# Designing a minibinder against a bacterial CheW-like domain

The target is a bacterial protein containing a CheW-like domain. Its binding site spans several strands and the loops beside them, a largely hydrophobic surface with some polar side chains.

Target sequence: MEVLTFYLEEEPYGIDVRNIVEIVEKLEPVKVPLSPPYVEGIANLRGEIVPIVNLKKRFGAKKSGGQSIVVIILHKGEKVGIMIDRISGIQNVQETELKKPTRRLKKLIPPEFLAGVFSVGKTRYLLLDIDKILEEKGG

Starting binder, a helical minibinder of 68 residues: QTLLQALRRIIADLTKEKKKYDAVFGGYSNEELDEQAEKLLGSELGELFRTSAQMRKDHKAIMAVMNQ

Here is the predicted structure of the unmutated complex.
Amino acid sequence: MEVLTFYLEEEPYGIDVRNIVEIVEKLEPVKVPLSPPYVEGIANLRGEIVPIVNLKKRFGAKKSGGQSIVVIILHKGEKVGIMIDRISGIQNVQETELKKPTRRLKKLIPPEFLAGVFSVGKTRYLLLDIDKILEEKGG
Amino acid sequence: QTLLQALRRIIADLTKEKKKYDAVFGGYSNEELDEQAEKLLGSELGELFRTSAQMRKDHKAIMAVMNQ
């Protein structure tokens, strides 16, 4: 699989490229009162209304700043934006290279959001399960 | 149910709530709502003025995004 690699603060993550529509900068979401805390708001992307999700807040962070990059993904036929700090690159990852997270890694983010762990050189990446991240609780 | 569908329902609920406040405070301009909220600061009536003013601001910002 091809994986977009990126950072949230100092931690490296990955998502499957197959879900990515585009990457944009300087997208200013408008907050929707009473929305989930991890939803930064909505933005208008060339006539389409796109909800914008803050991954740091989805993972339980209280504050987030310095996020200027938004990865637009297609989820259940609709576009959603994911705020990230910076892009690292694109890596080809074989499924045989994916490993189960250790107990320590399971404490970094909710384990249900992890699809696996892989390494490139000395850097270990957390592969995210975007479907789980974007699922509403209590469905 | 997608995230956008959930947000659209939340926005619809906000719009309904704004209409309830406008039924009471619709005769006030935005400036008048702010003035009354400050004048009556700390009272229950002052809180209703402040809430009405905030709902108008939030609704306007959301509609500006949705109507681009």

At the outset, the binder's first helix lies against target loop residues Val32 to Ser35, Val39 and Glu136, and against strand residues Ile49, Pro51 and Glu78. Its third helix meets target Val30, Val32, Pro33 and the strand from Ile42 to Asn44.

Each round alters the best design so far, called the parent. The structures and binding effects described here may be plausible, but all are computed and none is measured.

1. Ala61, in the binder's third helix, only grazes target Val30. In which direction, if any, does Ala61Val move predicted binding? It moves in neither direction. The larger valine settles against Val30, but the added hydrophobic contact brings no evident benefit, and the parent keeps alanine.

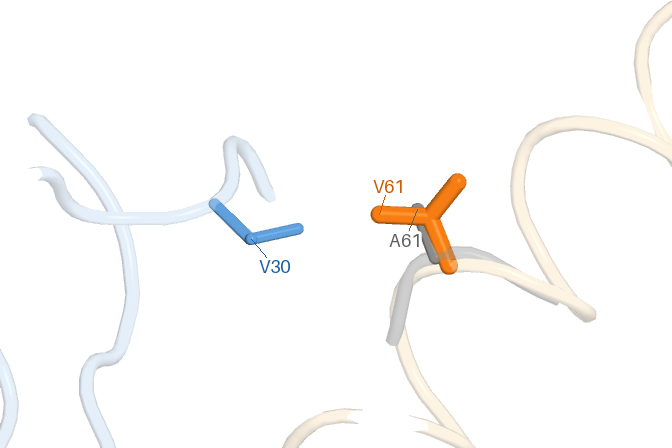
Ala61Val beside target Val30, with the old side chain in gray, the new one in orange and target residues in blue. Throughout, dashed lines are the polar contacts of just the one model drawn; the discussion ignores those that don't recur across predictions.

2. Next along the binder's helix, Ile62 rests on target Val32. Does Ile62Met help or hurt? Neither, according to the prediction. The longer, more flexible methionine keeps Val32 and also reaches target Pro33. Either hydrophobic side chain seems adequate here, so Ile62 stays.

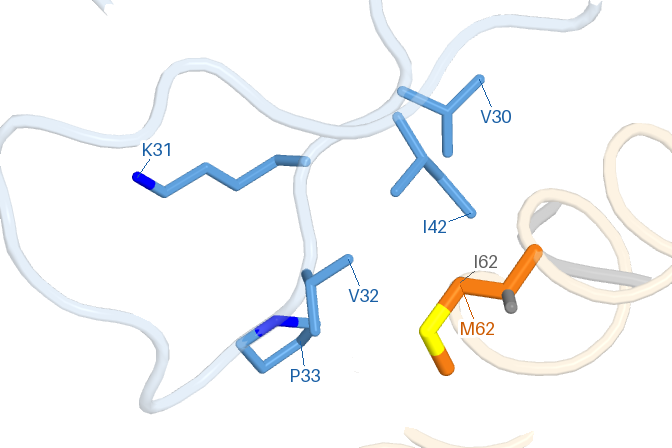
Ile62Met with target Val30, Lys31, Val32, Pro33 and Ile42.

3. Ile10, in the binder's first helix, sits against target Leu34 and Ser35. Would Ile10Leu be likely to compromise the binder's hold? No, the hold is predicted to tighten. Leucine keeps those contacts and adds target Val32, which binder Leu7 now meets too, while binder Leu4 leaves target Ile49. Leucine and isoleucine are the same size but branch at different carbons, so the gain probably comes from a shape that better fits this loop. The variant becomes the parent.

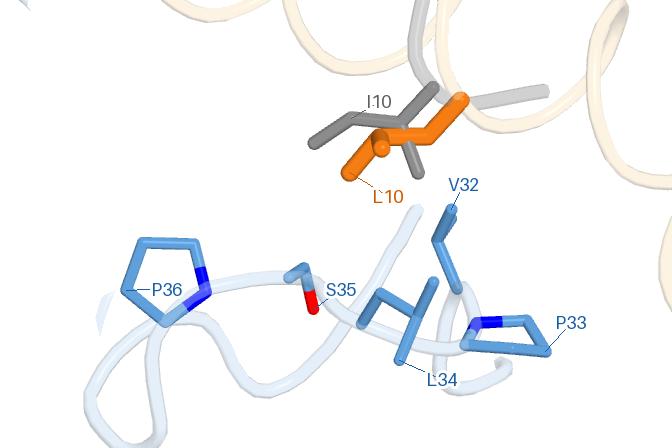
Ile10Leu beside the target loop from Val32 to Pro36.

4. Binder Arg8, in the first helix, just brushes target Ile49. Binder Val65, in the third, nestles among target Val30, Ile42, Ala43 and Asn44, with a backbone hydrogen bond to Asn44. What is the expected outcome of Arg8Asn with Val65Asn? Binding is expected to be greatly diminished. Asn8 has no lasting contact, and Asn65 keeps the hydrogen bond but no longer packs against Ile42 or Asn44. A polar amide in a hydrophobic patch is a plausible cause, although the pairing leaves each change's share unknown. Neither is kept.

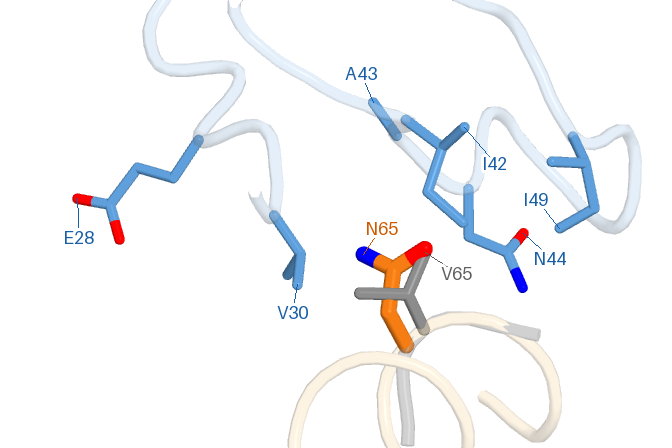
Val65Asn among target Glu28, Val30, Ile42, Ala43, Asn44 and Ile49.

5. The parent's Leu10 touches target Val32, Leu34 and Ser35. Is Leu10Arg expected to increase affinity? No, a decrease is expected. Arginine holds on to Leu34 alone, and a contact gained between binder Ile62 and target Val32 does not make up for it. A long, charged side chain probably covers this hydrophobic loop less well than leucine, which stays.

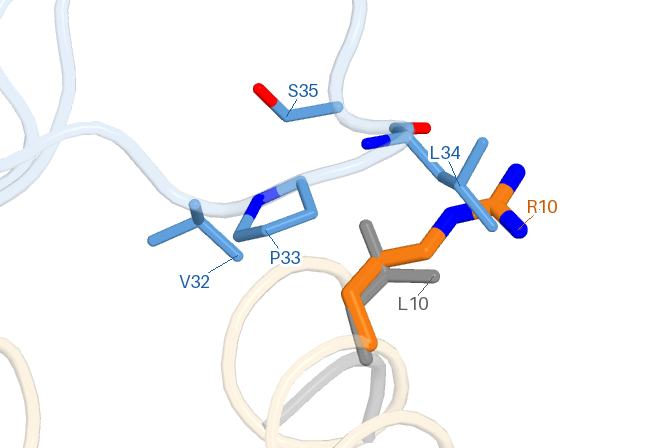
Leu10Arg with target Val32, Pro33, Leu34 and Ser35.

6. Gln1, at the binder's amino terminus, makes no stable contact with the target. What is Gln1Asn likely to do to binding? Nothing, the prediction suggests. The shorter amide finds no partner either, as one might expect at a free chain end, and the parent is unchanged.

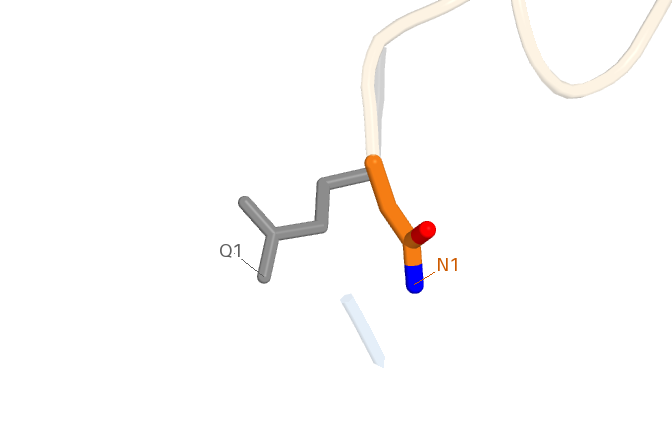
Gln1Asn, with no target residue near enough to be drawn.

7. Binder Ala61 lies at the edge of contact with target Val30. Does Ala61Asp shift predicted binding up, down or not at all? It stays about level. Aspartate also only skims Val30, so its charge can probably remain in water. With valine and aspartate both tolerated, the position looks peripheral. Alanine is retained.

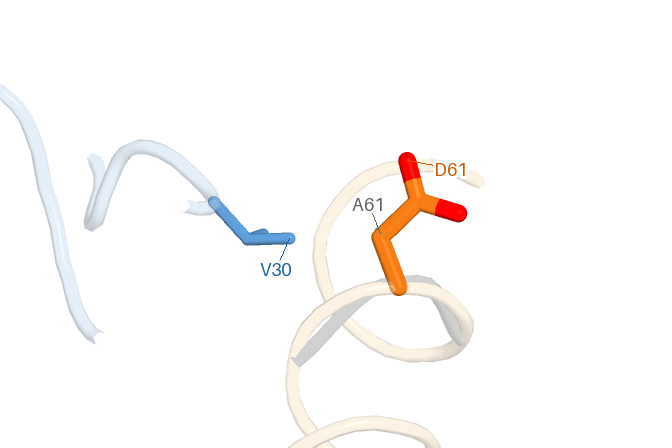
Ala61Asp beside target Val30.

8. Thr2, in the binder's opening loop, leans on target Glu78 and hydrogen-bonds to it, while binder Leu10 covers target Val32, Leu34 and Ser35. Do Thr2His and Leu10Val together help or hurt? They are predicted to hurt badly. The variant cannot be placed reliably on the target, so its contacts are unknown. Histidine may forfeit the hydrogen bond, and valine may be too short to span the loop, but both explanations are conjecture. The pair is discarded.

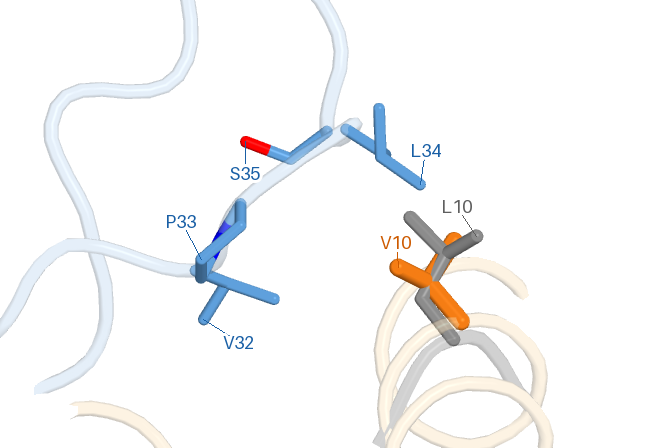
Leu10Val with target Val32, Pro33, Leu34 and Ser35.

9. In the binder's first helix, Leu3 and Leu7 both press against target Val39 and Pro51, and Leu7 also meets target Val32. Would Leu3Ala with Leu7Ile be likely to compromise the hold? Yes, the modelled hold is much weaker. Ala3 only grazes target Pro51 and Glu136, and Ile7 retains just Val32. Elsewhere, binder Leu4 gains target Ile49 and binder Ile62 gains Val32. Uncovering Val39 and Pro51 probably accounts for the loss, though this round cannot divide it between the changes. Both leucines stay.

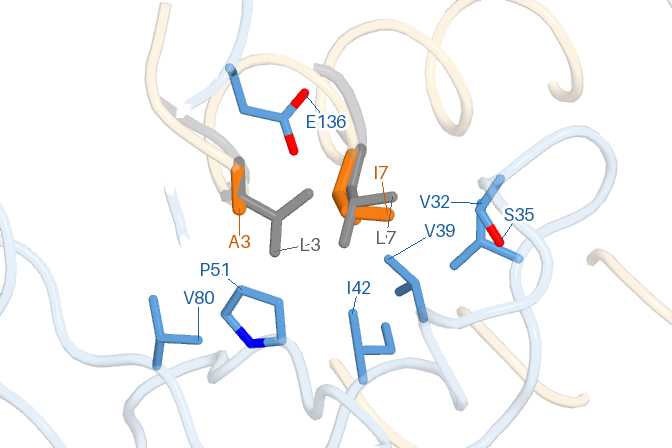
Leu3Ala and Leu7Ile with target residues including Val32, Val39, Pro51 and Glu136.

10. Binder Ile11, also in the first helix, rests against target Val32. What outcome should we expect from Ile11Leu? Predicted binding is diminished. Leucine hardly reaches Val32, although binder Ile62 gains contact with it. Isoleucine's branch near the backbone seems to put bulk where this site needs it, so the swap that suits position 10 does not transfer to its neighbor. Ile11 remains.

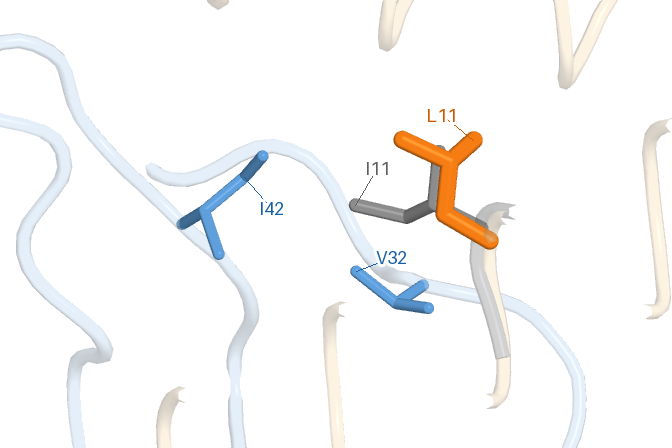
Ile11Leu beside target Val32 and Ile42.

11. The parent's Gln1 has no settled partner on the target. Is Gln1Thr expected to raise affinity? No, affinity is expected to stay much the same. Threonine forms no lasting contact either, which again suggests that this terminal side chain contributes little. Glutamine is kept.

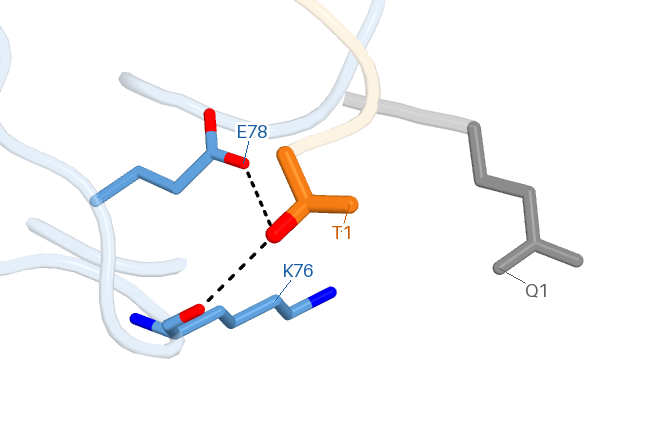
Gln1Thr near target Lys76 and Glu78, with the old binder laid onto the new pose.

12. Neither Ala6, in the binder's first helix, nor Leu41, in one of its loops, is in steady touch with the target. What are Ala6Phe and Leu41Ala together likely to do to binding? They are predicted to enhance it. Phe6 reaches target Pro36, while Ala41 stays out of contact. Aromatic rings often stack well on proline, which makes the new contact an attractive explanation, but an indirect effect of Leu41Ala cannot be excluded. Both changes enter the parent.

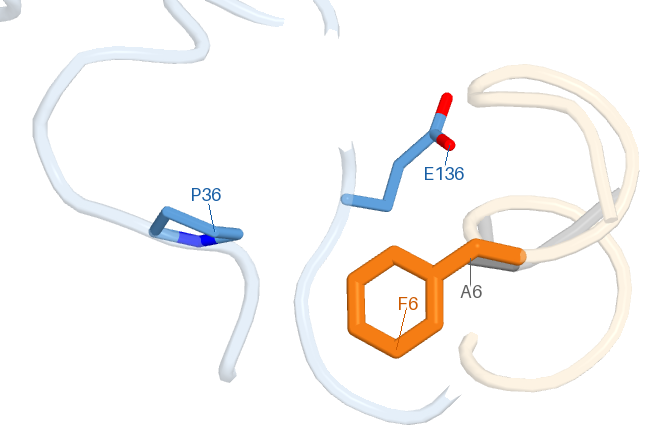
Ala6Phe with target Pro36 and Glu136.

13. Asp58, in the binder's third helix, lies against target Pro33. Which way, if any, does Asp58Glu move binding? The prediction shows no clear movement. Glutamate carries the same charge on a longer chain and still meets Pro33, so the extra reach apparently offers nothing. Asp58 stays.

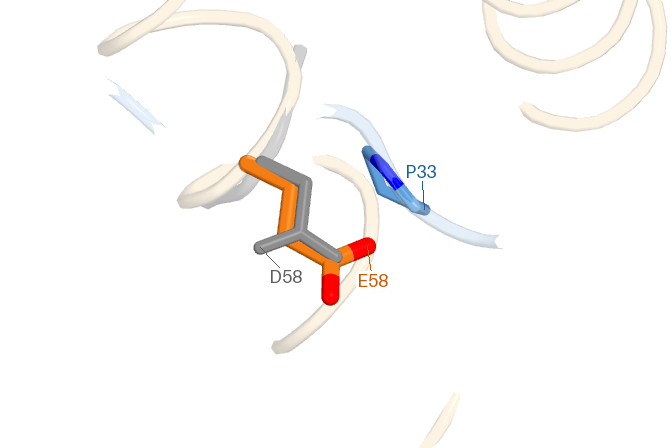
Asp58Glu beside target Pro33.

14. In this parent, binder Leu3 touches target Val39, Pro51 and Glu136, and binder Asp58 touches target Pro33. Does combining Leu3Met with Asp58Arg help or hurt? It hurts predicted binding. Met3 keeps Pro51 and Glu136 but trades Val39 for target Val53. Arg58 still meets Pro33, and binder Leu4 picks up target Ile49. Losing Val39 would echo round 9, but the charge reversal at position 58 could also be responsible. Neither change is carried forward.

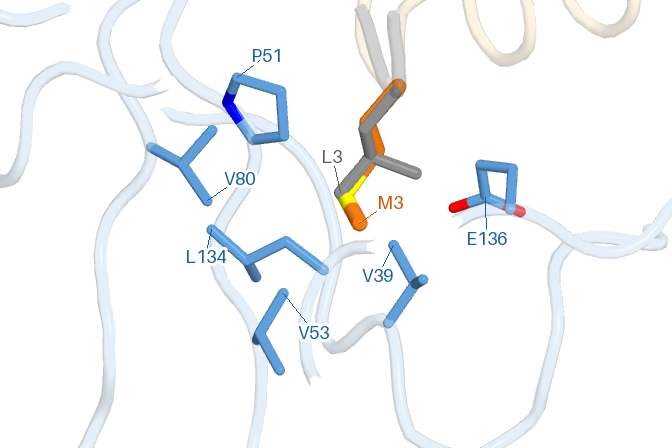
Leu3Met among target Val39, Pro51, Val53, Val80, Leu134 and Glu136.

15. Leu14, in the binder's first helix, also sits on target Pro33. Would Leu14Phe be likely to loosen the hold? No, the computed hold stays about the same. Phenylalanine keeps Pro33, while binder Leu4 gains target Ile49 and binder Ala61 gains target Val30. Leucine may already cover the proline well enough that a ring adds little, and it remains in the parent.

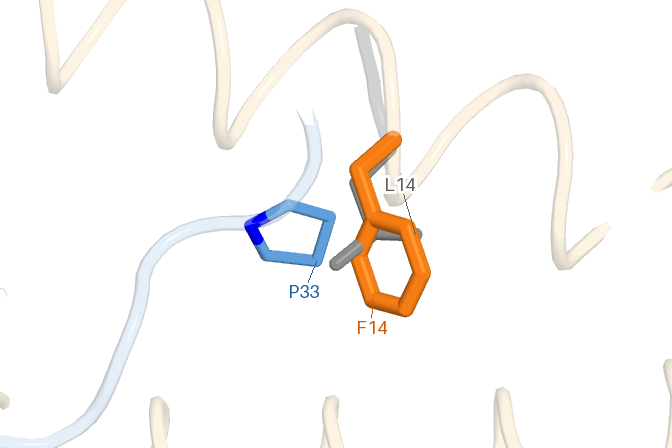
Leu14Phe beside target Pro33.

16. Binder Ser43 lies in a loop and has no persistent target contact. What is the expected result of Ser43Thr? Binding is expected to be unchanged. Threonine preserves the hydroxyl, adds a methyl group and likewise stays clear of the target, which probably explains the indifference. Serine is retained.

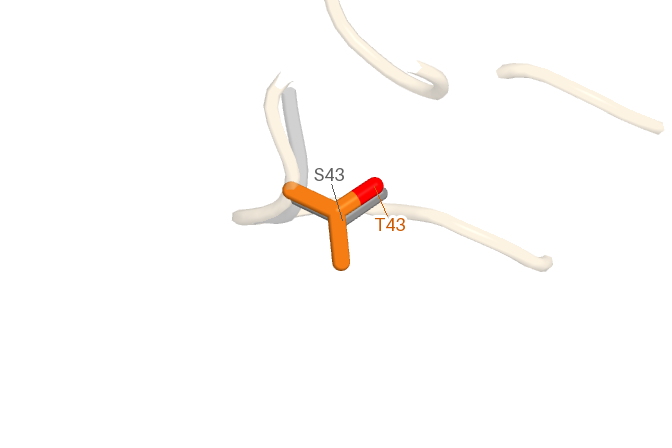
Ser43Thr, with no target residue close enough to show.

17. Leu48, in the binder's third helix, makes no regular contact with the target. Is Leu48Lys expected to increase affinity? Yes, an increase is expected. Lysine does not engage the target either, so the contacts do not explain the result. It might suit an exposed helix surface better than leucine, or alter long-range electrostatics, but these are only possibilities. The variant becomes the parent.

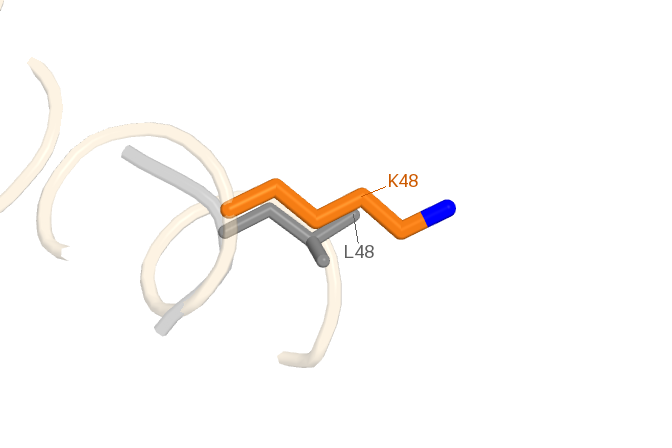
Leu48Lys, with no target residue within drawing distance.

18. Binder Phe6 now lies against target Pro36 and Glu136. What is Phe6Met likely to do to binding? Very little, by the prediction. Methionine keeps Pro36 and lets go of Glu136, while binder Ile62 gains target Val32. A flexible hydrophobic chain apparently serves here about as well as an aromatic ring. The parent keeps phenylalanine.

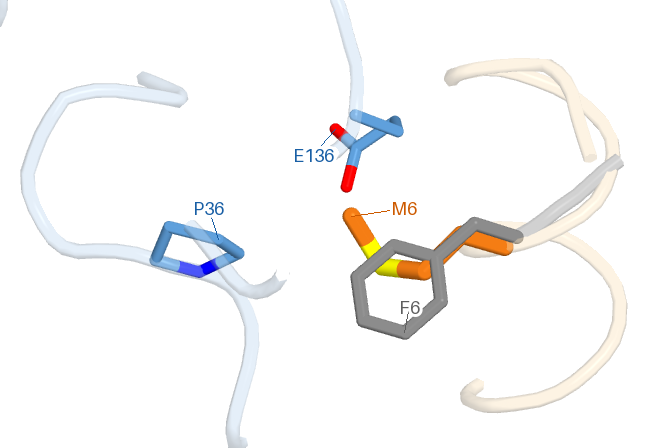
Phe6Met with target Pro36 and Glu136.

19. Binder Leu3 covers target Val39 and Pro51. In which direction, if any, does Leu3Ala alone move binding? Downward, as predicted binding deteriorates. Alanine keeps Pro51 but loses Val39. Binder Leu4 also leaves target Glu78, and binder Met66 shifts from target Ile49 to Ile42. A methyl group is probably too small to fill leucine's place. The drop is milder than in round 9, hinting that Leu7Ile adds harm there, although the parents differ. Leu3 stays.

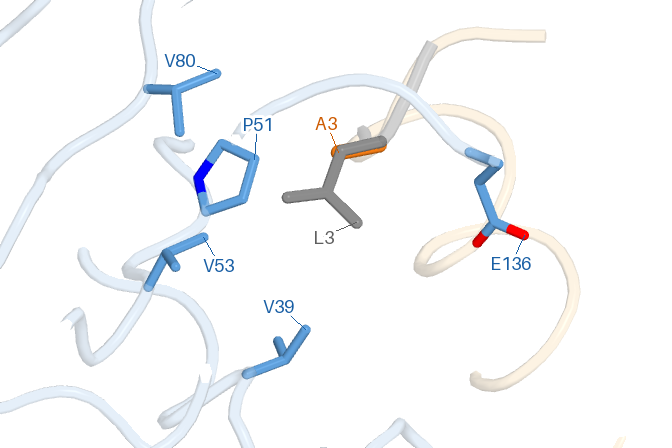
Leu3Ala among target Val39, Pro51, Val53, Val80 and Glu136.

The best design overall is the parent from round 17, which carries Ala6Phe, Ile10Leu, Leu41Ala and Leu48Lys. It is predicted to bind far better than the starting design, and its interface is modelled with confidence.

Final sequence: QTLLQFLRRLIADLTKEKKKYDAVFGGYSNEELDEQAEKLAGSELGEKFRTSAQMRKDHKAIMAVMNQ

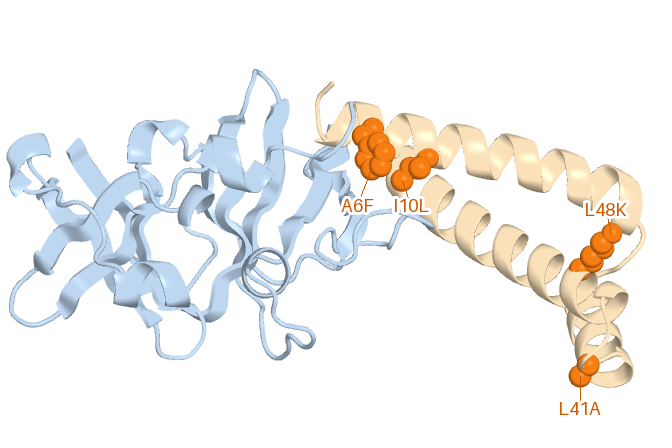
The whole final complex, with the target in pale blue, the binder in pale orange and side chains that differ from the start as orange spheres.

What, then, does this target want from a binder? The predictions favor a closely fitted hydrophobic face on the first helix. Binder Leu3 and Leu7 cover target Val39 and Pro51, while binder Leu7, Leu10 and Ile11 gather around target Val32. Shape matters, with leucine preferred at position 10 and isoleucine at 11. At binder position 6, either phenylalanine or methionine reaches target Pro36, though the gain with phenylalanine is seen only alongside Leu41Ala.

The favored design also keeps binder Val65 against target Val30 and the strand from Ile42 to Asn44, and binder Thr2 hydrogen-bonded to target Glu78. The case for a compact hydrophobic residue at 65 and a small hydroxyl-bearing one at 2 is tentative, since each is changed only as part of a pair. Binder positions 1, 14, 43, 61 and 62 tolerate the substitutions tried, and 58 accepts either acidic residue. Away from the interface, lysine is favored over leucine at 48.

The predictions argue against shrinking binder Leu3, placing arginine at 10 or changing the branching at 11, and less directly against isoleucine at 7 or a polar amide at 65. They also give little reason to pursue added contacts for their own sake, since several leave computed binding where it is. Keeping the target's hydrophobic patches covered by side chains of suitable shape is the more consistent guide.